# Fitting a helical minibinder to a Micrococcaceae glycosyl hydrolase

The site on this Micrococcaceae glycosyl hydrolase posed a problem of mixed chemistry. Leucines and aromatic rings lay among arginines and aspartates, so a binder had to cover oily surface without stripping water from charged groups and leaving them unpaired.

Target sequence: MATLKTMATADTPDLAARADQAARAVTRTFGQRLFFLPGTHIGASYRPNKRLRALLEPWNYWWQAHYVDCLVDAGRRELAAGRRFDGEARPSAGRLASRLVTTIRLRNFLRFVNSYFDDMAWLAMATLRLEELAEATRKPGRRRNARVRESLTLQFDSASTEDLGGGTFWNTARDFKNTPATAPVALYYARTGRREHAQGLLDWLNARLLSPETGLYMDGLRISGGDTVLVPDIYTYNQGPVLGAMLELGGEANVRRAAALIEAVRERLTLKQSNVLKSHGDGDGGLFTGILLRYLARAAADERLPQHARDAAHAMVLDTADAFWKGRSETETPTFSKDPLRPASETYPPGSAVELSTQLQAWMALEAAASLA

Starting binder, 71 residues: GVKEVVEVFEEILEEIEKKYKGGSISKKSFIEKLEDLIGLAELLNFFFPTERARKLIKRLKEILKEVKAEN

The two are predicted to dock like this:
Amino acid sequence: MATLKTMATADTPDLAARADQAARAVTRTFGQRLFFLPGTHIGASYRPNKRLRALLEPWNYWWQAHYVDCLVDAGRRELAAGRRFDGEARPSAGRLASRLVTTIRLRNFLRFVNSYFDDMAWLAMATLRLEELAEATRKPGRRRNARVRESLTLQFDSASTEDLGGGTFWNTARDFKNTPATAPVALYYARTGRREHAQGLLDWLNARLLSPETGLYMDGLRISGGDTVLVPDIYTYNQGPVLGAMLELGGEANVRRAAALIEAVRERLTLKQSNVLKSHGDGDGGLFTGILLRYLARAAADERLPQHARDAAHAMVLDTADAFWKGRSETETPTFSKDPLRPASETYPPGSAVELSTQLQAWMALEAAASLA
Amino acid sequence: GVKEVVEVFEEILEEIEKKYKGGSISKKSFIEKLEDLIGLAELLNFFFPTERARKLIKRLKEILKEVKAEN
Repeated sequence: MATLKTMATADTPDLAARADQAARAVTRTFGQRLFFLPGTHIGASYRPNKRLRALLEPWNYWWQAHYVDCLVDAGRRELAAGRRFDGEARPSAGRLASRLVTTIRLRNFLRFVNSYFDDMAWLAMATLRLEELAEATRKPGRRRNARVRESLTLQFDSASTEDLGGGTFWNTARDFKNTPATAPVALYYARTGRREHAQGLLDWLNARLLSPETGLYMDGLRISGGDTVLVPDIYTYNQGPVLGAMLELGGEANVRRAAALIEAVRERLTLKQSNVLKSHGDGDGGLFTGILLRYLARAAADERLPQHARDAAHAMVLDTADAFWKGRSETETPTFSKDPLRPASETYPPGSAVELSTQLQAWMALEAAASLA
Repeated sequence: GVKEVVEVFEEILEEIEKKYKGGSISKKSFIEKLEDLIGLAELLNFFFPTERARKLIKRLKEILKEVKAEN
């Protein structure tokens, strides 16, 4: 244990191998079939769980969407390496992702549309990436993934209204416009050629939800009793897709603001005078920092950004991923901590139920780091 | 099998009914949980049609109708 740990510290870490180990750990631990049907795959929300109850427990649509994204990351590595992440006797990451999209539809009552526009935006972006992977690997699914996005694009269009001067509603109650819905929809529009719509949503975020005090994006604006109420909470995941949308659209103003956002993240969302990002506990919050790390990794490679912003993004990705890795349980299928500065033995003591969200967070961190190698 | 799955549905229904009756979950939350259970029960019956699954679906829909009729 200590000898292996010491040797790994002395050598350049194999970031691709770390990401593969996370992919194996999550897929083996949480993966299951829906009602034992062949050709299905979905992540249980927590482990250990009772037999069949995991199938009937809340399944967390948007956690599954991020699971699709992680599988696409693993699938891109499979393509580059010419081998499967979990051995040739087990399904490829691309096959698991395709089964997961099918299973999301089944579990969501044969539709991809649900009541939450942010959830749907995460899935739409994930299926865009899955379509690209299927095309690159010459696998079927291009039309199926495009059909997912066609139905979901209509939802984003319907929710991106002039109420509150712009922005995108969180859900079908239509009483809250927030960064978690608006920013992913903006990024999706930017990636699918709706550039003016994407810029309009970013402009709204900059006008209404950018904190002048912190330089970070706040959670949202709620309509309550005829009044507009600011929800000023700041989370790591709010920042990621805003950063992503700015870089996707480009232009001097967007790139300048992206650089400023990266520096604000480094100043306000890192821990103990380090480059390690804070985390947000478990449940939905257990996913948040992984989302930010995905977009920081893209920023680290974007030559339009000034060197200091690229260096800051690079350091946050590597140091946060390294912290999750070093804090993991030392088993063949490790458990990762909820918190990058606390070991898994502390945040998940023996007998704990381990949630999919926190494990996806750590996997996203390791994929982000691997993308920088 | 289907019997074991239906029994888990019934356990969950009893749990959420107790929480709703006891006030620890809202009417809205209870309705959402019922709608999810109904969709899953219909999916189960689609792939594995049985009298047990059909009776479960009927019971769940009756409870949902009663709750929506309150107030």

All structures and binding outcomes were computed from models of the complex, and none was measured. The starting design, which had no reliably predicted position on the target, served as the first lead. Substitutions always refer to the binder.

## 1. Candidate E15S/F47Y

Against the target, E15S/F47Y was predicted to perform worse than the current lead. It removed a negative charge from helix 1 and added a hydroxyl to an aromatic ring on helix 2. Neither design docked convincingly, so contacts could not explain the decline.

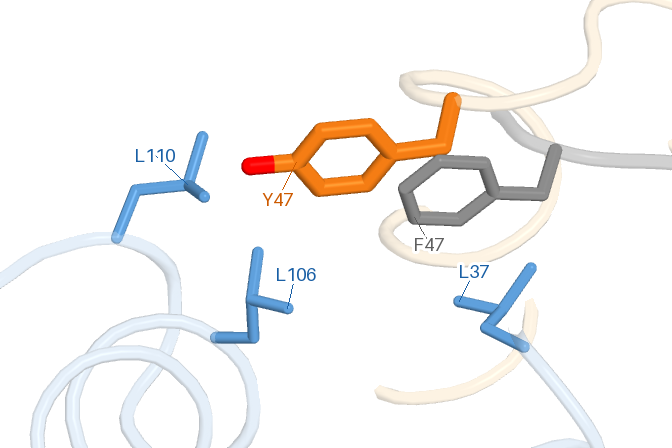
F47Y with target Leu37, Leu106 and Leu110, showing the old side chain in gray, the new one in orange and target residues in blue. Each close-up shows one of several predicted models, with close polar atoms joined by dashes; the text counts only contacts that most of the models share.

## 2. Candidate E11F/F47Y

Predicted binding under E11F/F47Y was impaired. The same tyrosine now came with a hydrophobic ring in place of a helix 1 glutamate. The added aromatic surface brought no defined interface.

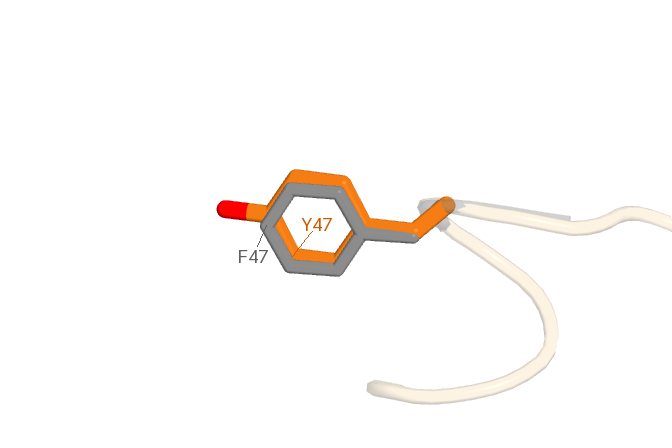
F47Y, with the old binder laid onto the new pose and no target residue near enough to draw.

## 3. Candidate V8L

The model suggested that V8L hindered recognition of the target. Leucine is longer than valine and generally suits a helix better, but this helix 1 substitution left the binder's placement unresolved.

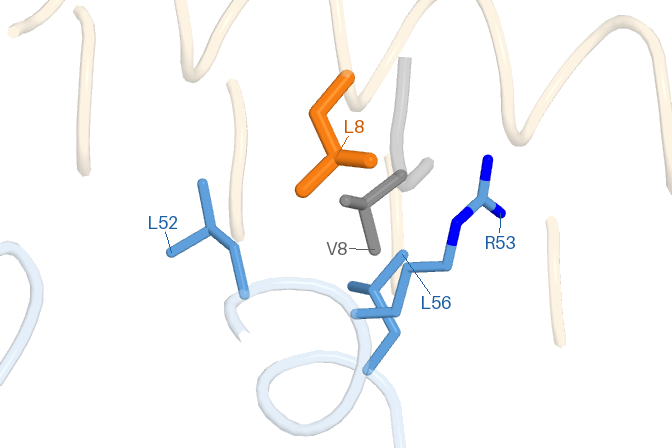
V8L with target Leu52, Arg53 and Leu56.

## 4. Candidate L44E

The L44E variant fared worse than the current lead in the prediction. It put a carboxylate at a hydrophobic position on helix 2. Burying that charge could have been costly, though there were no dependable contacts to support the idea.

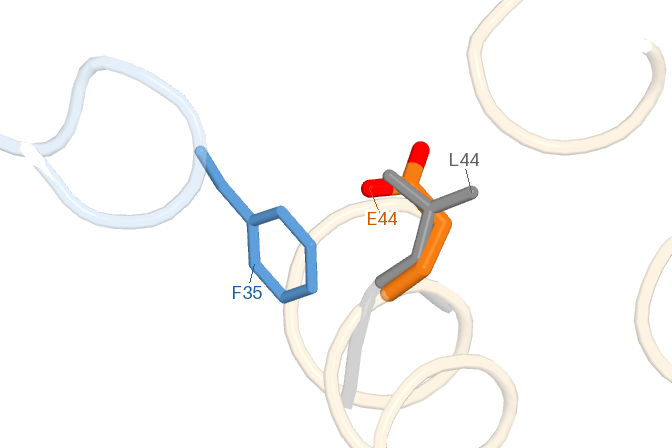
L44E with target Phe35.

## 5. Candidate V8W/F9M

With V8W/F9M, modelled binding was weakened. Helix 1 gained a bulky indole at position 8 and exchanged the neighboring ring for a flexible thioether. Docking remained uncertain, and the two effects could not be separated.

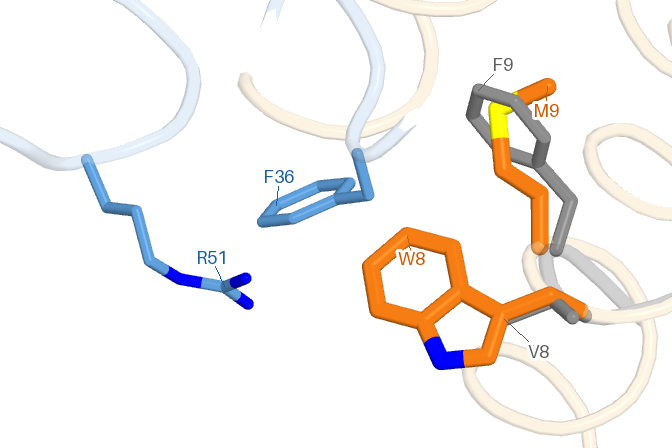
V8W/F9M with target Phe36 and Arg51, the old binder superimposed on the new pose.

## 6. Candidate E11Y/F47M

The calculation indicated that E11Y/F47M hampered recognition. Tyrosine replaced an acid on helix 1, and methionine replaced a ring on helix 2. As in candidate 2, an aromatic residue at position 11 came without a settled binding mode.

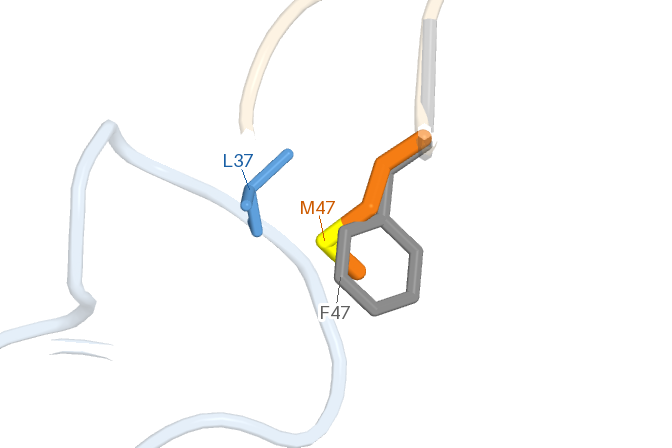
F47M with target Leu37, the old binder laid onto the new pose.

## 7. Candidate I12D/F47M

I12D/F47M was computed to do worse against the target than the current lead. Alongside the helix 2 methionine, it placed a short, charged side chain at a hydrophobic position on helix 1. Aspartate may have disturbed the helix or its packing, but the complex was too uncertain to tell.

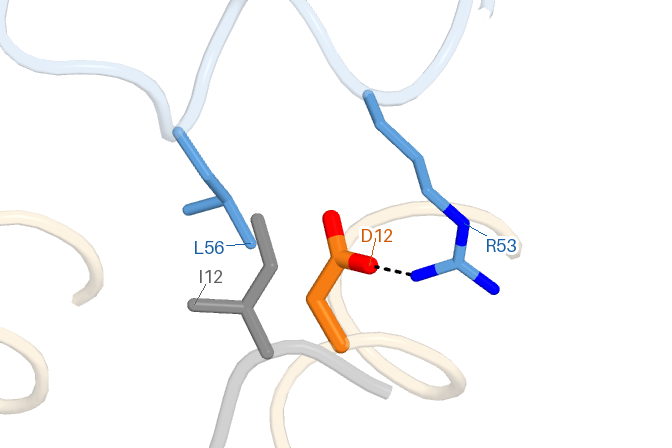
I12D with target Arg53 and Leu56.

## 8. Candidate G39I

Binding under G39I was predicted to suffer. A branched hydrophobic group appeared where helix 2 had carried no side chain. Crowding was one possible cause, although no trustworthy interface was available to check.

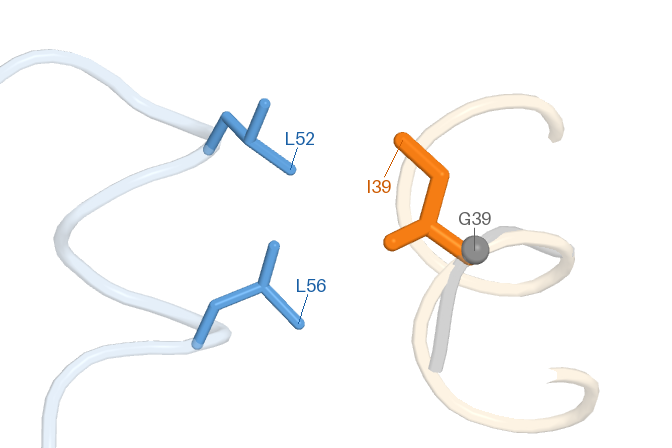
G39I with target Leu52 and Leu56, the old binder overlaid on the new pose.

## 9. Candidate G39A/F47I

Modelling suggested that G39A/F47I reduced recognition of the target. Both substitutions put aliphatic side chains on helix 2. Alanine usually stabilizes a helix relative to glycine, yet the binder still found no clear position.

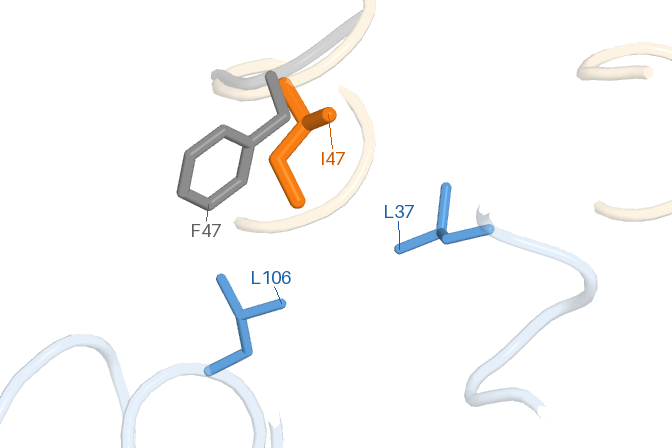
F47I with target Leu37 and Leu106, the old binder laid onto the new pose.

## 10. Candidate F9N/L43Y

The F9N/L43Y variant fell behind the current lead in predicted binding. Helix 1 traded a large hydrophobic ring for a small amide, while helix 2 gained a phenol. Without credible docking, the loss could not be traced to either.

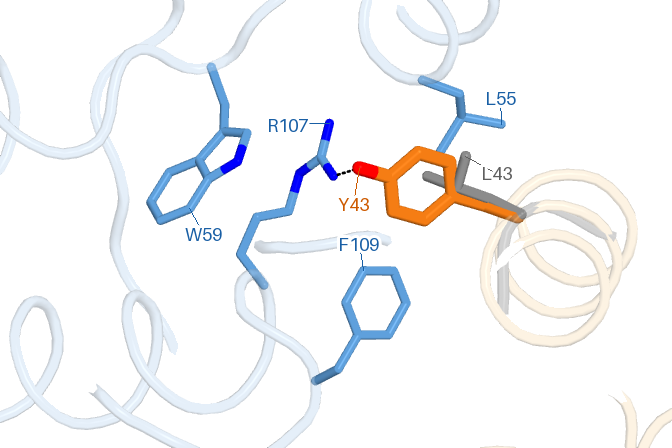
L43Y with target Leu55, Trp59, Arg107 and Phe109, the old binder superimposed on the new pose.

## 11. Candidate F9Y/F47Y

Under F9Y/F47Y, computed binding was impaired. A phenylalanine on each helix kept its ring and gained a hydroxyl, but no defined interface emerged. The starting design remained the current lead, with no substitution carried forward.

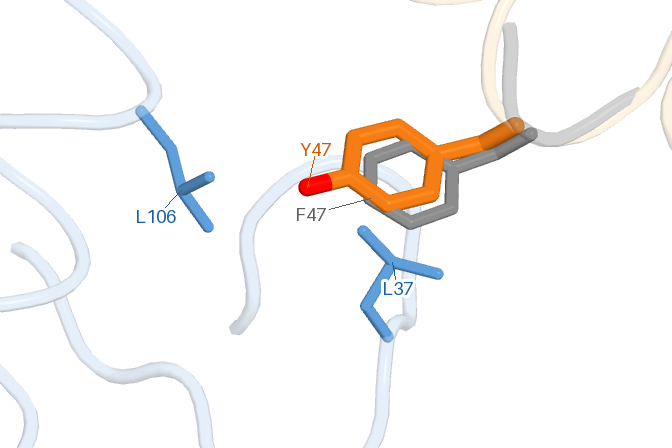
F47Y with target Leu37 and Leu106.

## 12. Candidate E32Q/K33H

The model suggested that E32Q/K33H greatly enhanced recognition of the target. Where the charged pair on helix 2 had shown no reliable contacts, the replacements sat in a defined interface. Binder Gln32 lay against target Tyr116 and hydrogen-bonded to target Asp119, while binder His33 rested on target Pro58.

Glutamine keeps the reach of glutamate but drops its charge and can donate a hydrogen bond, which plausibly suited a neighboring aspartate. Histidine offers a flat ring that can fit against proline. Neither substitution was tested alone, so the gain belonged to the pair, and both were carried forward in the current lead.

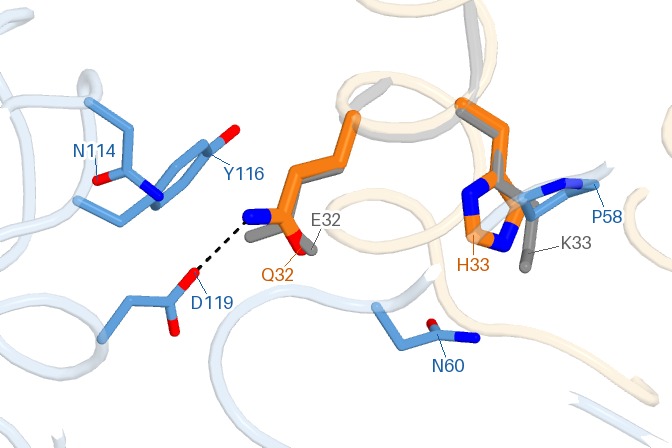
E32Q/K33H with target Pro58, Asn60, Asn114, Tyr116 and Asp119, the old binder laid onto the new pose.

## 13. Candidate I12L/L43E

Against the target, I12L/L43E was predicted to perform far worse than the current lead. Before the change, binder Ile12 on helix 1 had nestled against target Leu56 and Glu57, and binder Leu43 on helix 2 against target Phe109. Afterward, the binder could no longer be placed with confidence.

A carboxylate is a poor partner for the face of a phenyl ring, which made L43E the likelier cause. However, the altered branching at position 12 could also have spoiled the fit. Neither substitution was kept.

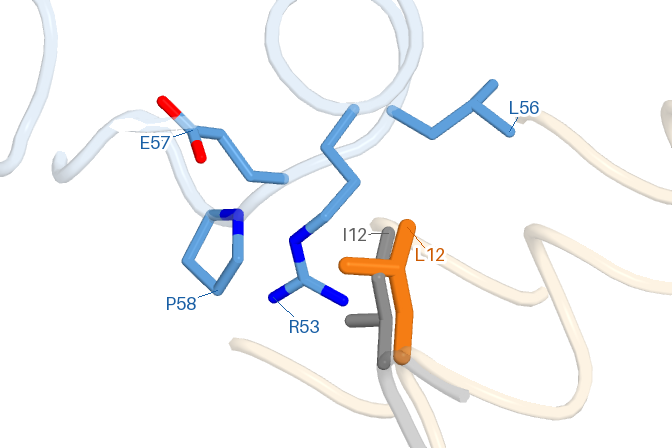
I12L with target Arg53, Leu56, Glu57 and Pro58, the variant laid onto the earlier design's pose.

## 14. Candidate L37Q

Predicted binding under L37Q was improved. Binder Leu37 on helix 2 had only grazed target Leu56, whereas Gln37 formed a hydrogen bond to that residue's backbone. Even a hydrophobic residue has polar main-chain atoms, and an amide able to reach them apparently offered more than a marginal nonpolar contact. L37Q joined E32Q/K33H in the current lead.

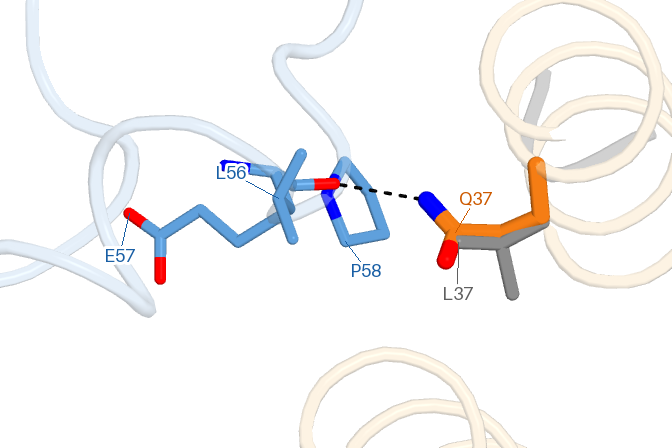
L37Q with target Leu56, Glu57 and Pro58.

## 15. Candidate E15D/E17V

The calculation indicated that E15D/E17V strengthened recognition. On helix 1, binder Asp15 kept the salt bridge that Glu15 had made with target Arg53, using a side chain one carbon shorter. Binder position 17 had no consistent contact with the target as either glutamate or valine.

The new contacts appeared on helix 2, where binder His33 gained a hydrogen bond to target Asn60 and binder Gln37 settled against target Pro58. The shorter acid may have adjusted how the whole binder sat, although an indirect effect of Val17 could not be excluded. Both substitutions passed into the current lead.

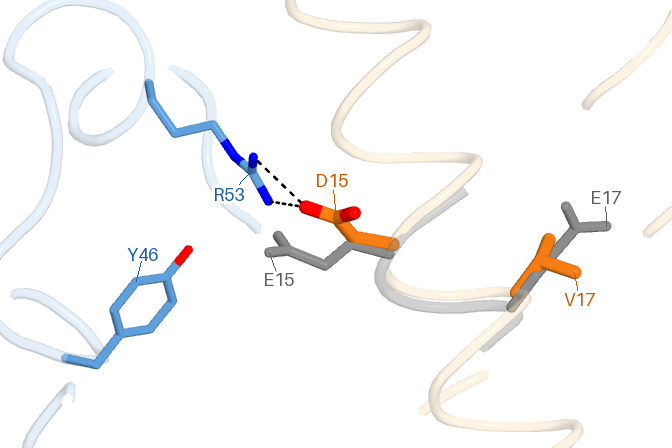
E15D/E17V with target Tyr46 and Arg53.

## 16. Candidate E11W/Q32Y

The E11W/Q32Y variant did far worse than the current lead in the model. On helix 1, binder Trp11 leaned on target Arg53, which Glu11 had only brushed. On helix 2, binder Tyr32 kept the contact with target Tyr116 and added one with target Trp59, but the hydrogen bond from Gln32 to target Asp119 was gone. The bond between binder His33 and target Asn60 also disappeared.

Extra aromatic packing apparently failed to make up for these polar interactions, though the share of each substitution was unknown. Both were discarded.

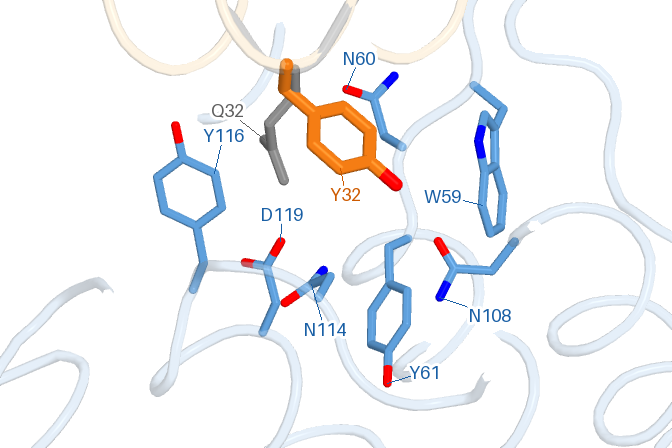
Q32Y with nearby target residues, including Trp59, Asn60, Tyr116 and Asp119.

## The resulting design and the site's preferences

The best design overall was candidate 15, carrying E15D/E17V/E32Q/K33H/L37Q. It was predicted to bind far better than the start, through a confidently modelled interface.

Final sequence: GVKEVVEVFEEILEDIVKKYKGGSISKKSFIQHLEDQIGLAELLNFFFPTERARKLIKRLKEILKEVKAEN

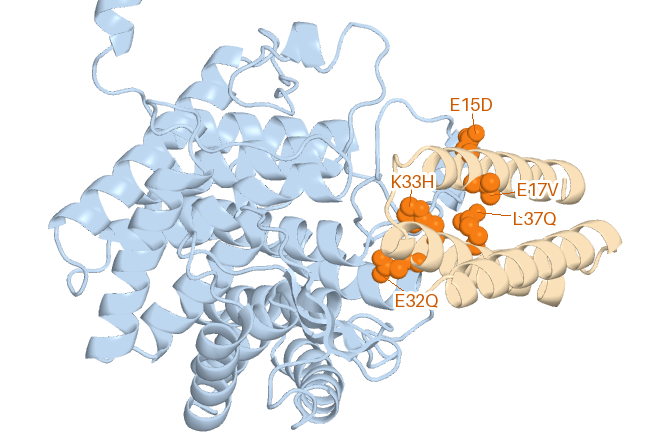
The whole final complex, with the target in pale blue, the binder in pale orange and side chains that differ from the start as orange spheres.

The predictions favored a hydrophobic patch centered on target Leu56, which was covered by binder Val8, Phe9, Ile12 and Leu40. Binder Leu40 and Leu43 extended the patch over target Phe109. Matching charges accompanied it: binder Asp15 paired with target Arg53, and binder Asp36 paired with target Arg107 while hydrogen-bonding to target Trp59. Binder Lys28 bridged to target Asp118 and Asp119 and lay along target Tyr116 and Trp170, and binder Ser29 hydrogen-bonded to target Asp284. Positions 28, 29, 36 and 40 were never varied, so their roles rested on the modelled structure alone.

On helix 2, the predictions favored largely neutral side chains able to hydrogen-bond: glutamine at 32 for target Asp119, histidine at 33 for target Pro58 and Asn60, and glutamine at 37 for the backbone of target Leu56. They disfavored bulky aromatics introduced together at 11 and 32, and an acid at 43 combined with leucine at 12. Overall, they favored keeping the hydrophobic patch intact while giving the nearby polar groups partners of suitable charge and reach.